Q: A glycine, with no side chain to cover it, lies on the face of a helix at this site, next to a stretch of strand. The target is a bacterial AsnC/Lrp ligand binding domain-containing transcription regulator, and the binder is a nanobody.

Target sequence: MPISAYVFIECTAGTARDVAKEASQIKGVKRANSTTGPYDVIVLVEAPDINILGDFIVTKIQGLSGVLRTQTNVIVD

Starting binder: QLQLVESGGGLVQAGGSMRLSCAASRNIDKYLVGWHRQAPGKQRELVAKIHKDYIKYADSVKGRFTISRDNTKNTVYLQMNSLKVEDTAVYYCAASDILSNADYWGQGTQVTVSS

Folding the sequences together gives this model.
Amino acid sequence: MPISAYVFIECTAGTARDVAKEASQIKGVKRANSTTGPYDVIVLVEAPDINILGDFIVTKIQGLSGVLRTQTNVIVD
Amino acid sequence: QLQLVESGGGLVQAGGSMRLSCAASRNIDKYLVGWHRQAPGKQRELVAKIHKDYIKYADSVKGRFTISRDNTKNTVYLQMNSLKVEDTAVYYCAASDILSNADYWGQGTQVTVSS
């Protein structure tokens, strides 16, 4: 069973739209939007298992230009 | 709880080299481990980070600094070559558990580069 998570992204000033756009183009990202609130971008990701999910967030999400930090909330329902 | 202890800092002349070590209290394989630095009056900035085979550097240190790890010693290293006065800062080791959102920080080690 695949595992999904919301990844909340804090971005450097002025970069949120570009981060959301770049994130949406990554295989495994189901949705990416810039948002209001304490985070700048919210990404819905899907991975085959928890270990692949962790590696994906580090290498693909945190590797994007403009990403300062992330918070991962794994979907459990 | 993960504990991180930095060592290897000190005074070095510009153009010189220095290696920092970050010893962890337990296995670091699952963590995103990185070096950050903070110069007086400036914001803390990422220098380099490592997770398994994934490595990323700040643009200002690419080609001069190398991050590596030794999982048998639970230690991450930062080799700093061609040091510049602007590299003067307190260097912090940090580890993040990306899935639990837990962050751990060392106390920092001073690096001073003199001309």

How should I read the results?

A: Every structure and every change in binding here is computed, not measured. Numbering is sequential along each chain and follows no antibody scheme.

Q: The first design is H51Y, in CDR2. The start has no reliable pose, so its His51 has no assigned contacts. Should this edit go into the affinity-maturation round?

A: Yes; it is predicted to boost binding and becomes the running best. Tyr51 hydrogen-bonds to the target's Asp55 and rests against both Asp55 and Val58. A ring tipped with a hydroxyl probably suits this half-polar, half-greasy spot.

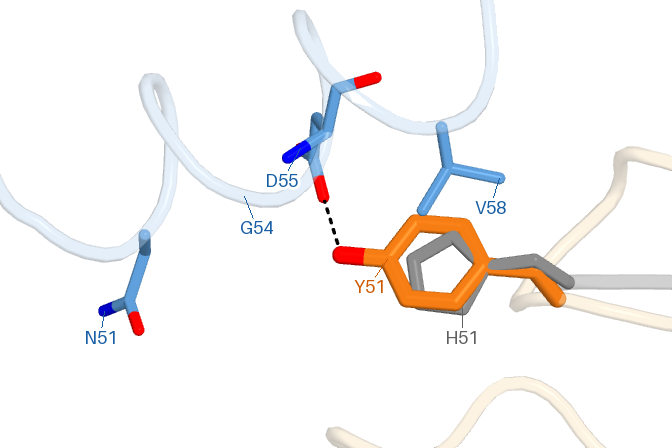
H51Y beside target Gly54, Asp55 and Val58, with the old side chain gray, the new one orange and target residues blue. These views use one predicted model apiece and draw its polar contacts as dashes; some don't hold up in repeat predictions, and the text doesn't count them.

Q: Y51R+N101F replaces that tyrosine and CDR3's Asn101, which lies against target Gln71 and Thr72 and hydrogen-bonds to the latter's backbone. Does it leave binding intact?

A: No, predicted binding is badly impaired, and no dependable pose emerges. Arginine could in principle pair with an aspartate, but phenylalanine's side chain cannot hydrogen-bond. Either edit could be responsible.

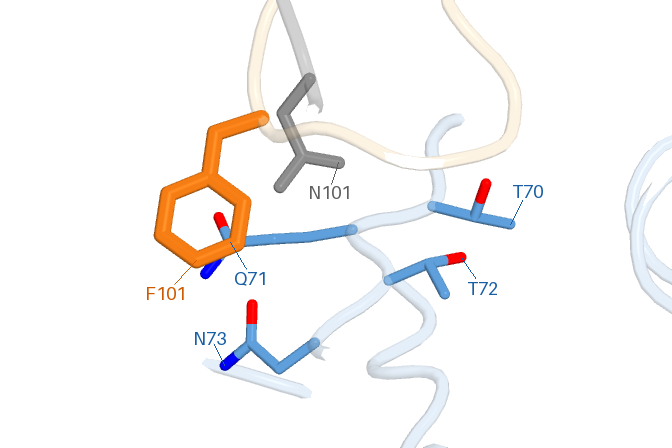
N101F near target Thr70, Gln71, Thr72 and Asn73.

Q: Y51N+N101L changes the same helix and strand contacts. Does it bind more tightly than the running best?

A: No; modelled binding is far weaker, with no clear placement. Losing the ring at one position, the amide at the other, or both may explain it.

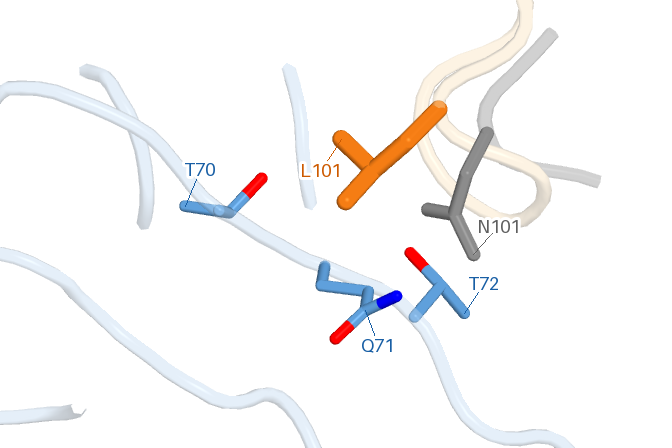
N101L, laid onto the earlier design's pose, near target Thr70, Gln71 and Thr72.

Q: CDR3's Ile98 touches target Ile57 and Val58, and its backbone hydrogen-bonds to target Thr72. Should I98F go forward?

A: No; it is expected to undermine binding severely. The pose is uncertain, but a ring may fit poorly between helix and strand.

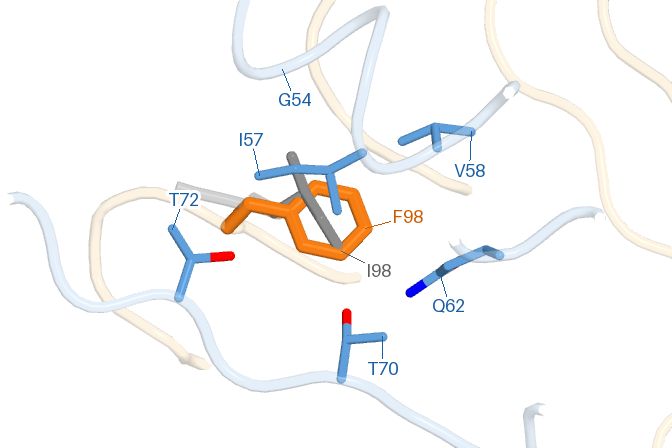
I98F among target Ile57, Val58 and Thr72.

Q: CDR2's Tyr54 leans on target Val58 and Thr59. Does binding survive Y54N unharmed?

A: No, the prediction is weaker binding, without a settled pose. A small polar amide presumably covers that helix surface less well than a ring.

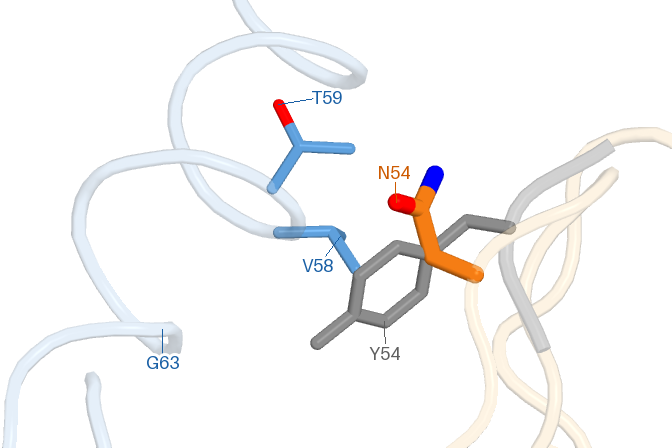
Y54N beside target Val58, Thr59 and Gly63.

Q: Y54F removes just the hydroxyl from that same tyrosine over target Val58 and Thr59. Is binding tighter than in the running best?

A: Yes, it is computed to be tighter, so Y54F is carried forward with H51Y. Phe54 keeps both contacts and adds target Gly63, suggesting that this patch prefers a plain hydrophobic ring.

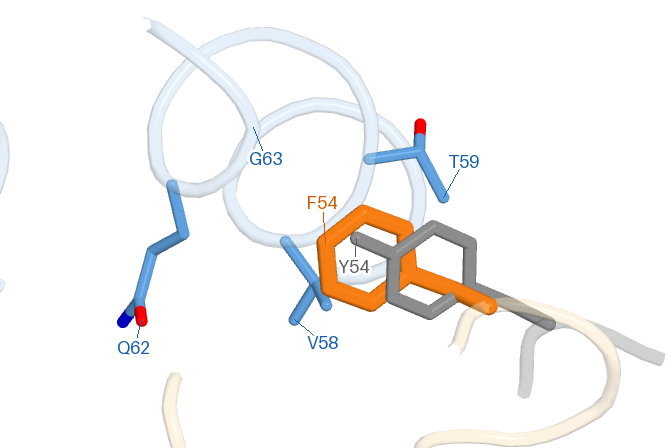
Y54F beside target Val58, Thr59, Gln62 and Gly63.

Q: CDR3's Leu99 nestles against target Ile50, Leu53 and Gly54. Does L99W belong in the maturation round?

A: No; predicted binding falls sharply, and the binder has no convincing placement. Tryptophan may be too bulky for this hydrophobic patch.

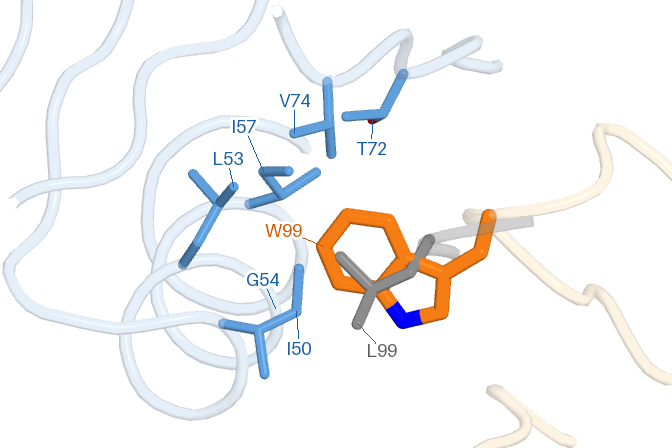
L99W among target Ile50, Leu53, Gly54 and Val74.

Q: L99F puts a smaller ring in place of that leucine, against the same three target residues. Does it leave binding intact?

A: No, it greatly impairs modelled binding. Phe99 keeps those contacts and reaches target Thr72 and Val74, but the binder's Ile98 loses its backbone hydrogen bond to Thr72. The added bulk may nudge the loop off the strand, so touching more need not help.

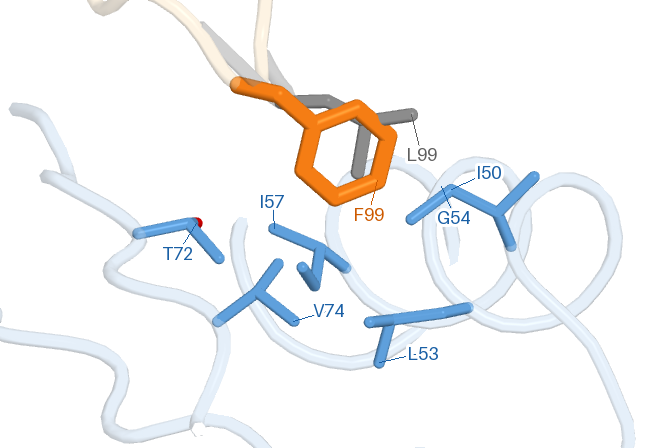
L99F among target Ile50, Leu53, Gly54, Thr72 and Val74.

Q: CDR2's Lys49 hydrogen-bonds to target Gln62. Does the K49T design bind more tightly than the running best?

A: No; binding is predicted to be much weaker, and the pose is unresolved. Threonine is probably too short to reach the glutamine.

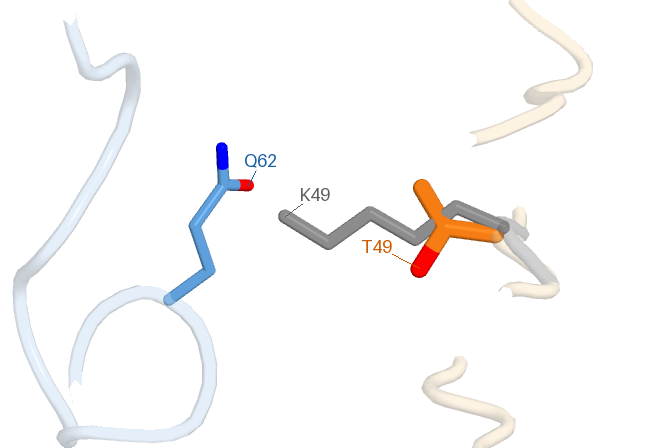
K49T, laid onto the earlier design's pose, near target Gln62.

Q: In CDR1, Leu32 only grazes target Val58 and Gln62, while binder Leu99 meets target Ile50, Leu53 and Gly54. Should L32P+L99W go forward?

A: No; it lowers predicted binding, though less than L99W alone. Pro32 touches target Val58, and Trp99 adds target Thr72 and Val74. Elsewhere, binder Tyr51 gains target Thr59 and binder Lys56 bonds to the target's Gly63 backbone, while binder Phe54 loses Val58 and Gly63. Proline may allow a shift that partly accommodates the tryptophan.

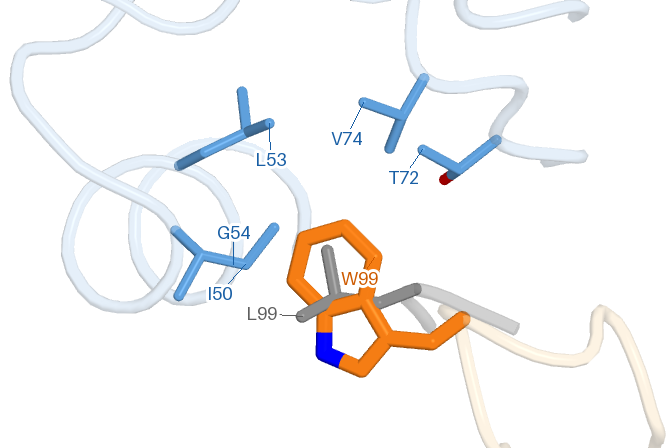
L99W in the paired design, among target Ile50, Leu53, Gly54, Thr72 and Val74.

Q: I98P replaces the isoleucine that touches target Ile57 and Val58 and bonds to Thr72. Is binding preserved?

A: No, computed binding suffers heavily. Pro98 retains those interactions and adds target Gly54, but binder Lys49 loses its bond to target Gln62, and binder Phe54 leaves target Gly63. Proline's rigid backbone may alter how the whole binder sits.

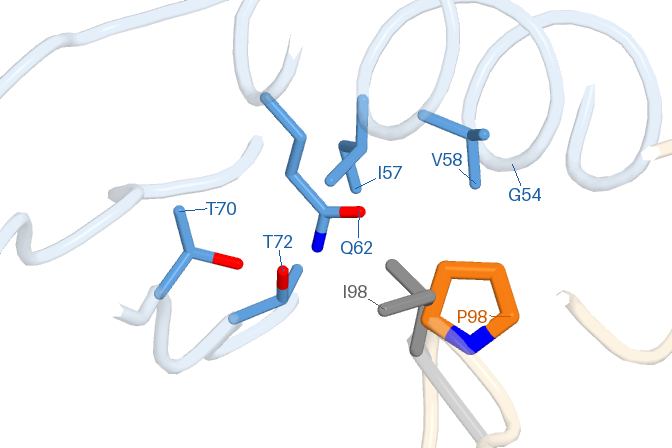
I98P among target Gly54, Ile57, Val58 and Thr72.

Q: The binder's Phe54 covers target Val58, Thr59 and Gly63. Does F54T give a tighter grip than the running best?

A: No; the predicted grip is far weaker, with no trustworthy pose. As with asparagine, a small polar residue seems a poor substitute for the ring.

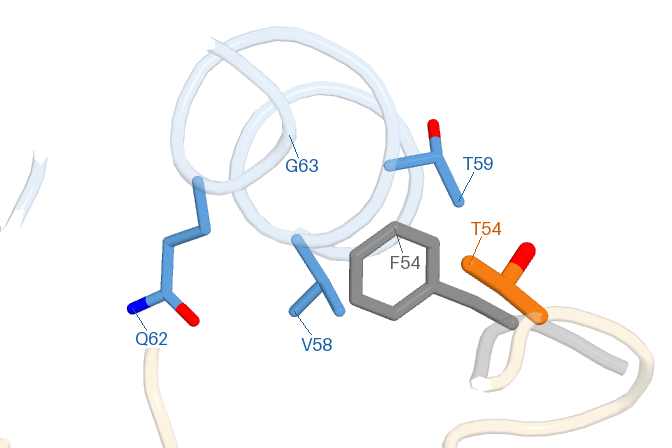
F54T beside target Val58, Thr59 and Gly63.

Q: K56E+N101Q changes two residues that hydrogen-bond to the target's backbone, CDR2's Lys56 at Gln62 and CDR3's Asn101 at Thr72. Should it enter the maturation round?

A: No; it is expected to weaken binding greatly, and no firm pose appears. Glutamate cannot donate lysine's hydrogen bond, and glutamine may overshoot, but their effects cannot be separated.

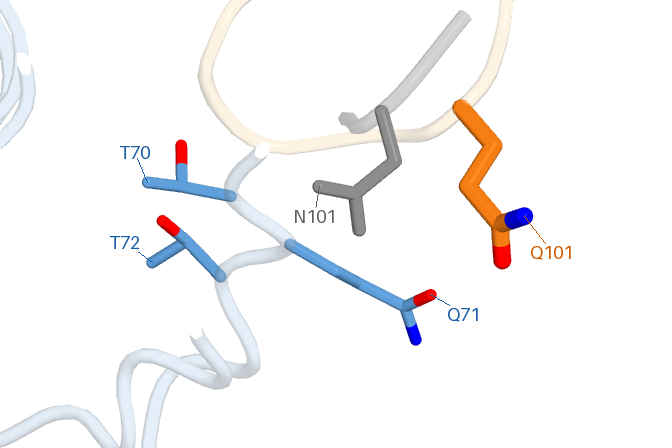
N101Q near target Thr70, Gln71 and Thr72.

Q: I98Y puts tyrosine where isoleucine meets target Ile57, Val58 and Thr72. Does binding stay intact?

A: No, it drops steeply in the prediction, leaving the placement uncertain. This echoes phenylalanine and suggests that aromatic rings fit badly here.

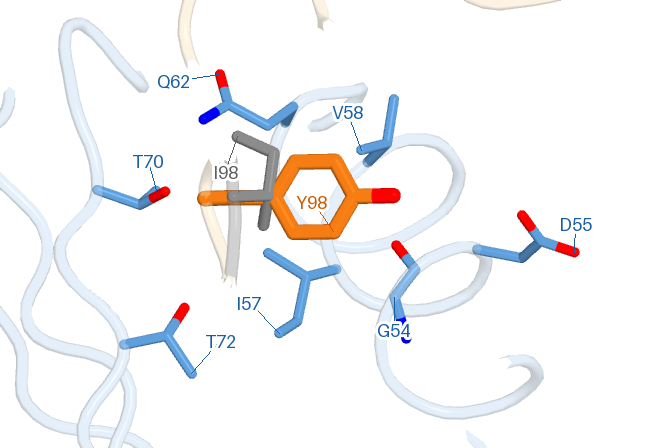
I98Y among target Ile57, Val58, Gln62 and Thr72.

Q: K56W+L99S replaces the lysine bonded to the target's Gln62 backbone and the leucine on its Ile50, Leu53 and Gly54. Does this design bind more tightly than the running best?

A: No; modelled binding is far weaker, and contacts cannot be assigned. Losing the lysine's bond, the leucine's hydrophobic cover, or both could account for it.

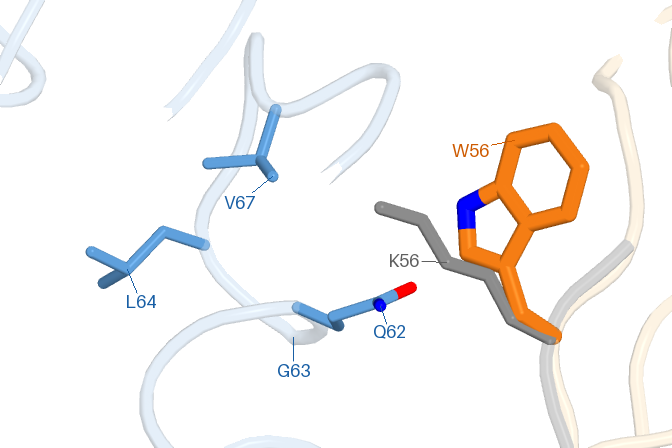
K56W, laid onto the earlier design's pose, near target Gln62, Gly63, Leu64 and Val67.

Q: CDR1's Asp29 makes no lasting target contact, whereas binder Ile98 meets target Ile57, Val58 and Thr72. Should D29G+I98L advance?

A: No; predicted binding is much poorer, with no reliable pose. Leucine's different branching may fit badly, or glycine may loosen CDR1. Neither edit is tested alone.

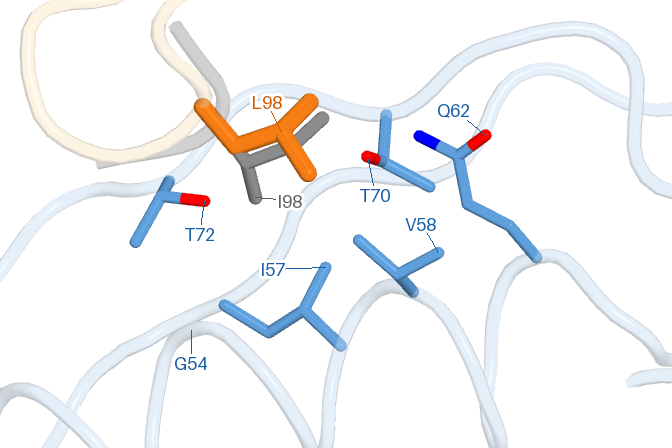
I98L among target Gly54, Ile57, Val58 and Thr72.

Q: L99I+D103E alters the leucine on target Ile50, Leu53 and Gly54, plus a CDR3 aspartate with no consistent target contact. Does it leave binding intact?

A: Yes, and it improves predicted binding, so both edits join the running best. Ile99 touches the same residues, and Glu103 still has no regular partner on the target. The contacts do not explain the gain, and neither edit can take sole credit.

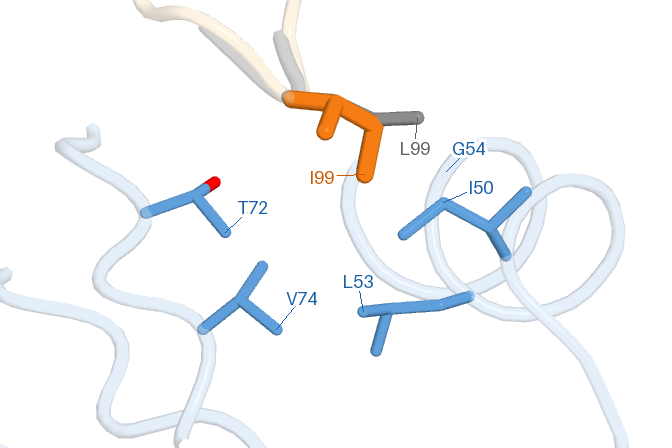
L99I among target Ile50, Leu53 and Gly54.

Q: Binder Ile98 now touches target Gly54, Ile57 and Val58 and bonds to Thr72, while binder Ile99 covers target Ile50, Leu53 and Gly54. Does I98F+I99V bind more tightly than the running best?

A: No; computed binding is far weaker. Phe98 trades target Gly54 for Gln62, and Val99 also loses Gly54. The binder's Lys49 and Lys56 lose their bonds to Gln62, and its Phe54 leaves target Gly63. The new ring may disturb CDR2's seating, consistent with I98F faring badly alone, though valine may contribute.

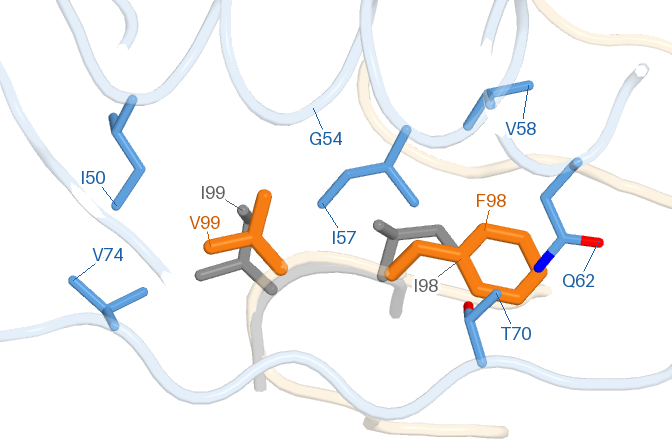
I98F+I99V among target Ile50, Gly54, Ile57, Val58 and Gln62.

Q: L32F+Y51T changes the leucine brushing target Val58 and Gln62, and the tyrosine engaging target Asp55 and Val58. Should it go into the maturation round?

A: No; it is predicted to undermine binding severely, with no clear pose. Losing the tyrosine is a plausible cause, but the bulkier Phe32 could also matter.

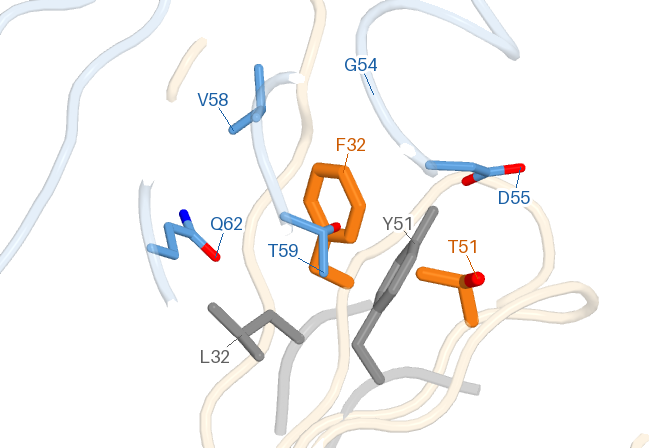
L32F+Y51T near target Asp55, Val58, Thr59 and Gln62.

Q: Which design ranks highest overall?

A: The one carrying H51Y+Y54F+L99I+D103E. Its predicted binding is far better than the start's, and its interface is modelled with confidence.

Its sequence: QLQLVESGGGLVQAGGSMRLSCAASRNIDKYLVGWHRQAPGKQRELVAKIYKDFIKYADSVKGRFTISRDNTKNTVYLQMNSLKVEDTAVYYCAASDIISNAEYWGQGTQVTVSS

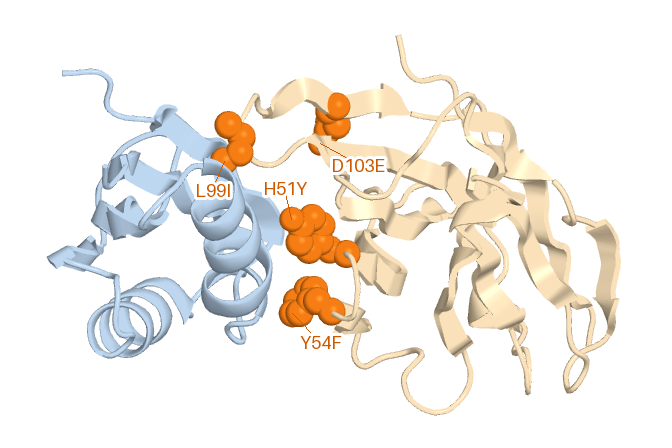
The whole final complex, with the target pale blue, the binder pale orange and side chains that differ from the start as orange spheres.

Q: What does this target want from a binder?

A: The predictions favor hydrophobic cover along the target's helix, bordered by hydrogen bonds. In CDR3, that means branched aliphatic side chains, Ile98 and Ile99, over the target's bare Gly54 and its neighbors Ile50, Leu53, Ile57 and Val58. The Ile98 backbone and the small, polar Asn101 tie that loop to target Thr72.

In CDR2, they favor two rings around target Val58: Tyr51, which also hydrogen-bonds to target Asp55, and Phe54, which extends over target Thr59 and Gly63. Long, positively charged side chains complete the border. Binder Lys49 bonds to target Gln62, and binder Lys56 to the target backbone at Gln62 and Leu64. Binder Lys52 forms a salt bridge with Asp55, though no edit tests its value.

The predictions disfavor aromatics at binder positions 98 and 99, proline at 98, small polar residues at 54 and shortening Lys49 to threonine. Replacing the binder's Tyr51, Lys56 or Asn101 also looks risky, although that evidence comes only from paired edits. Extra bulk that gains contacts locally while costing established ones elsewhere is best avoided.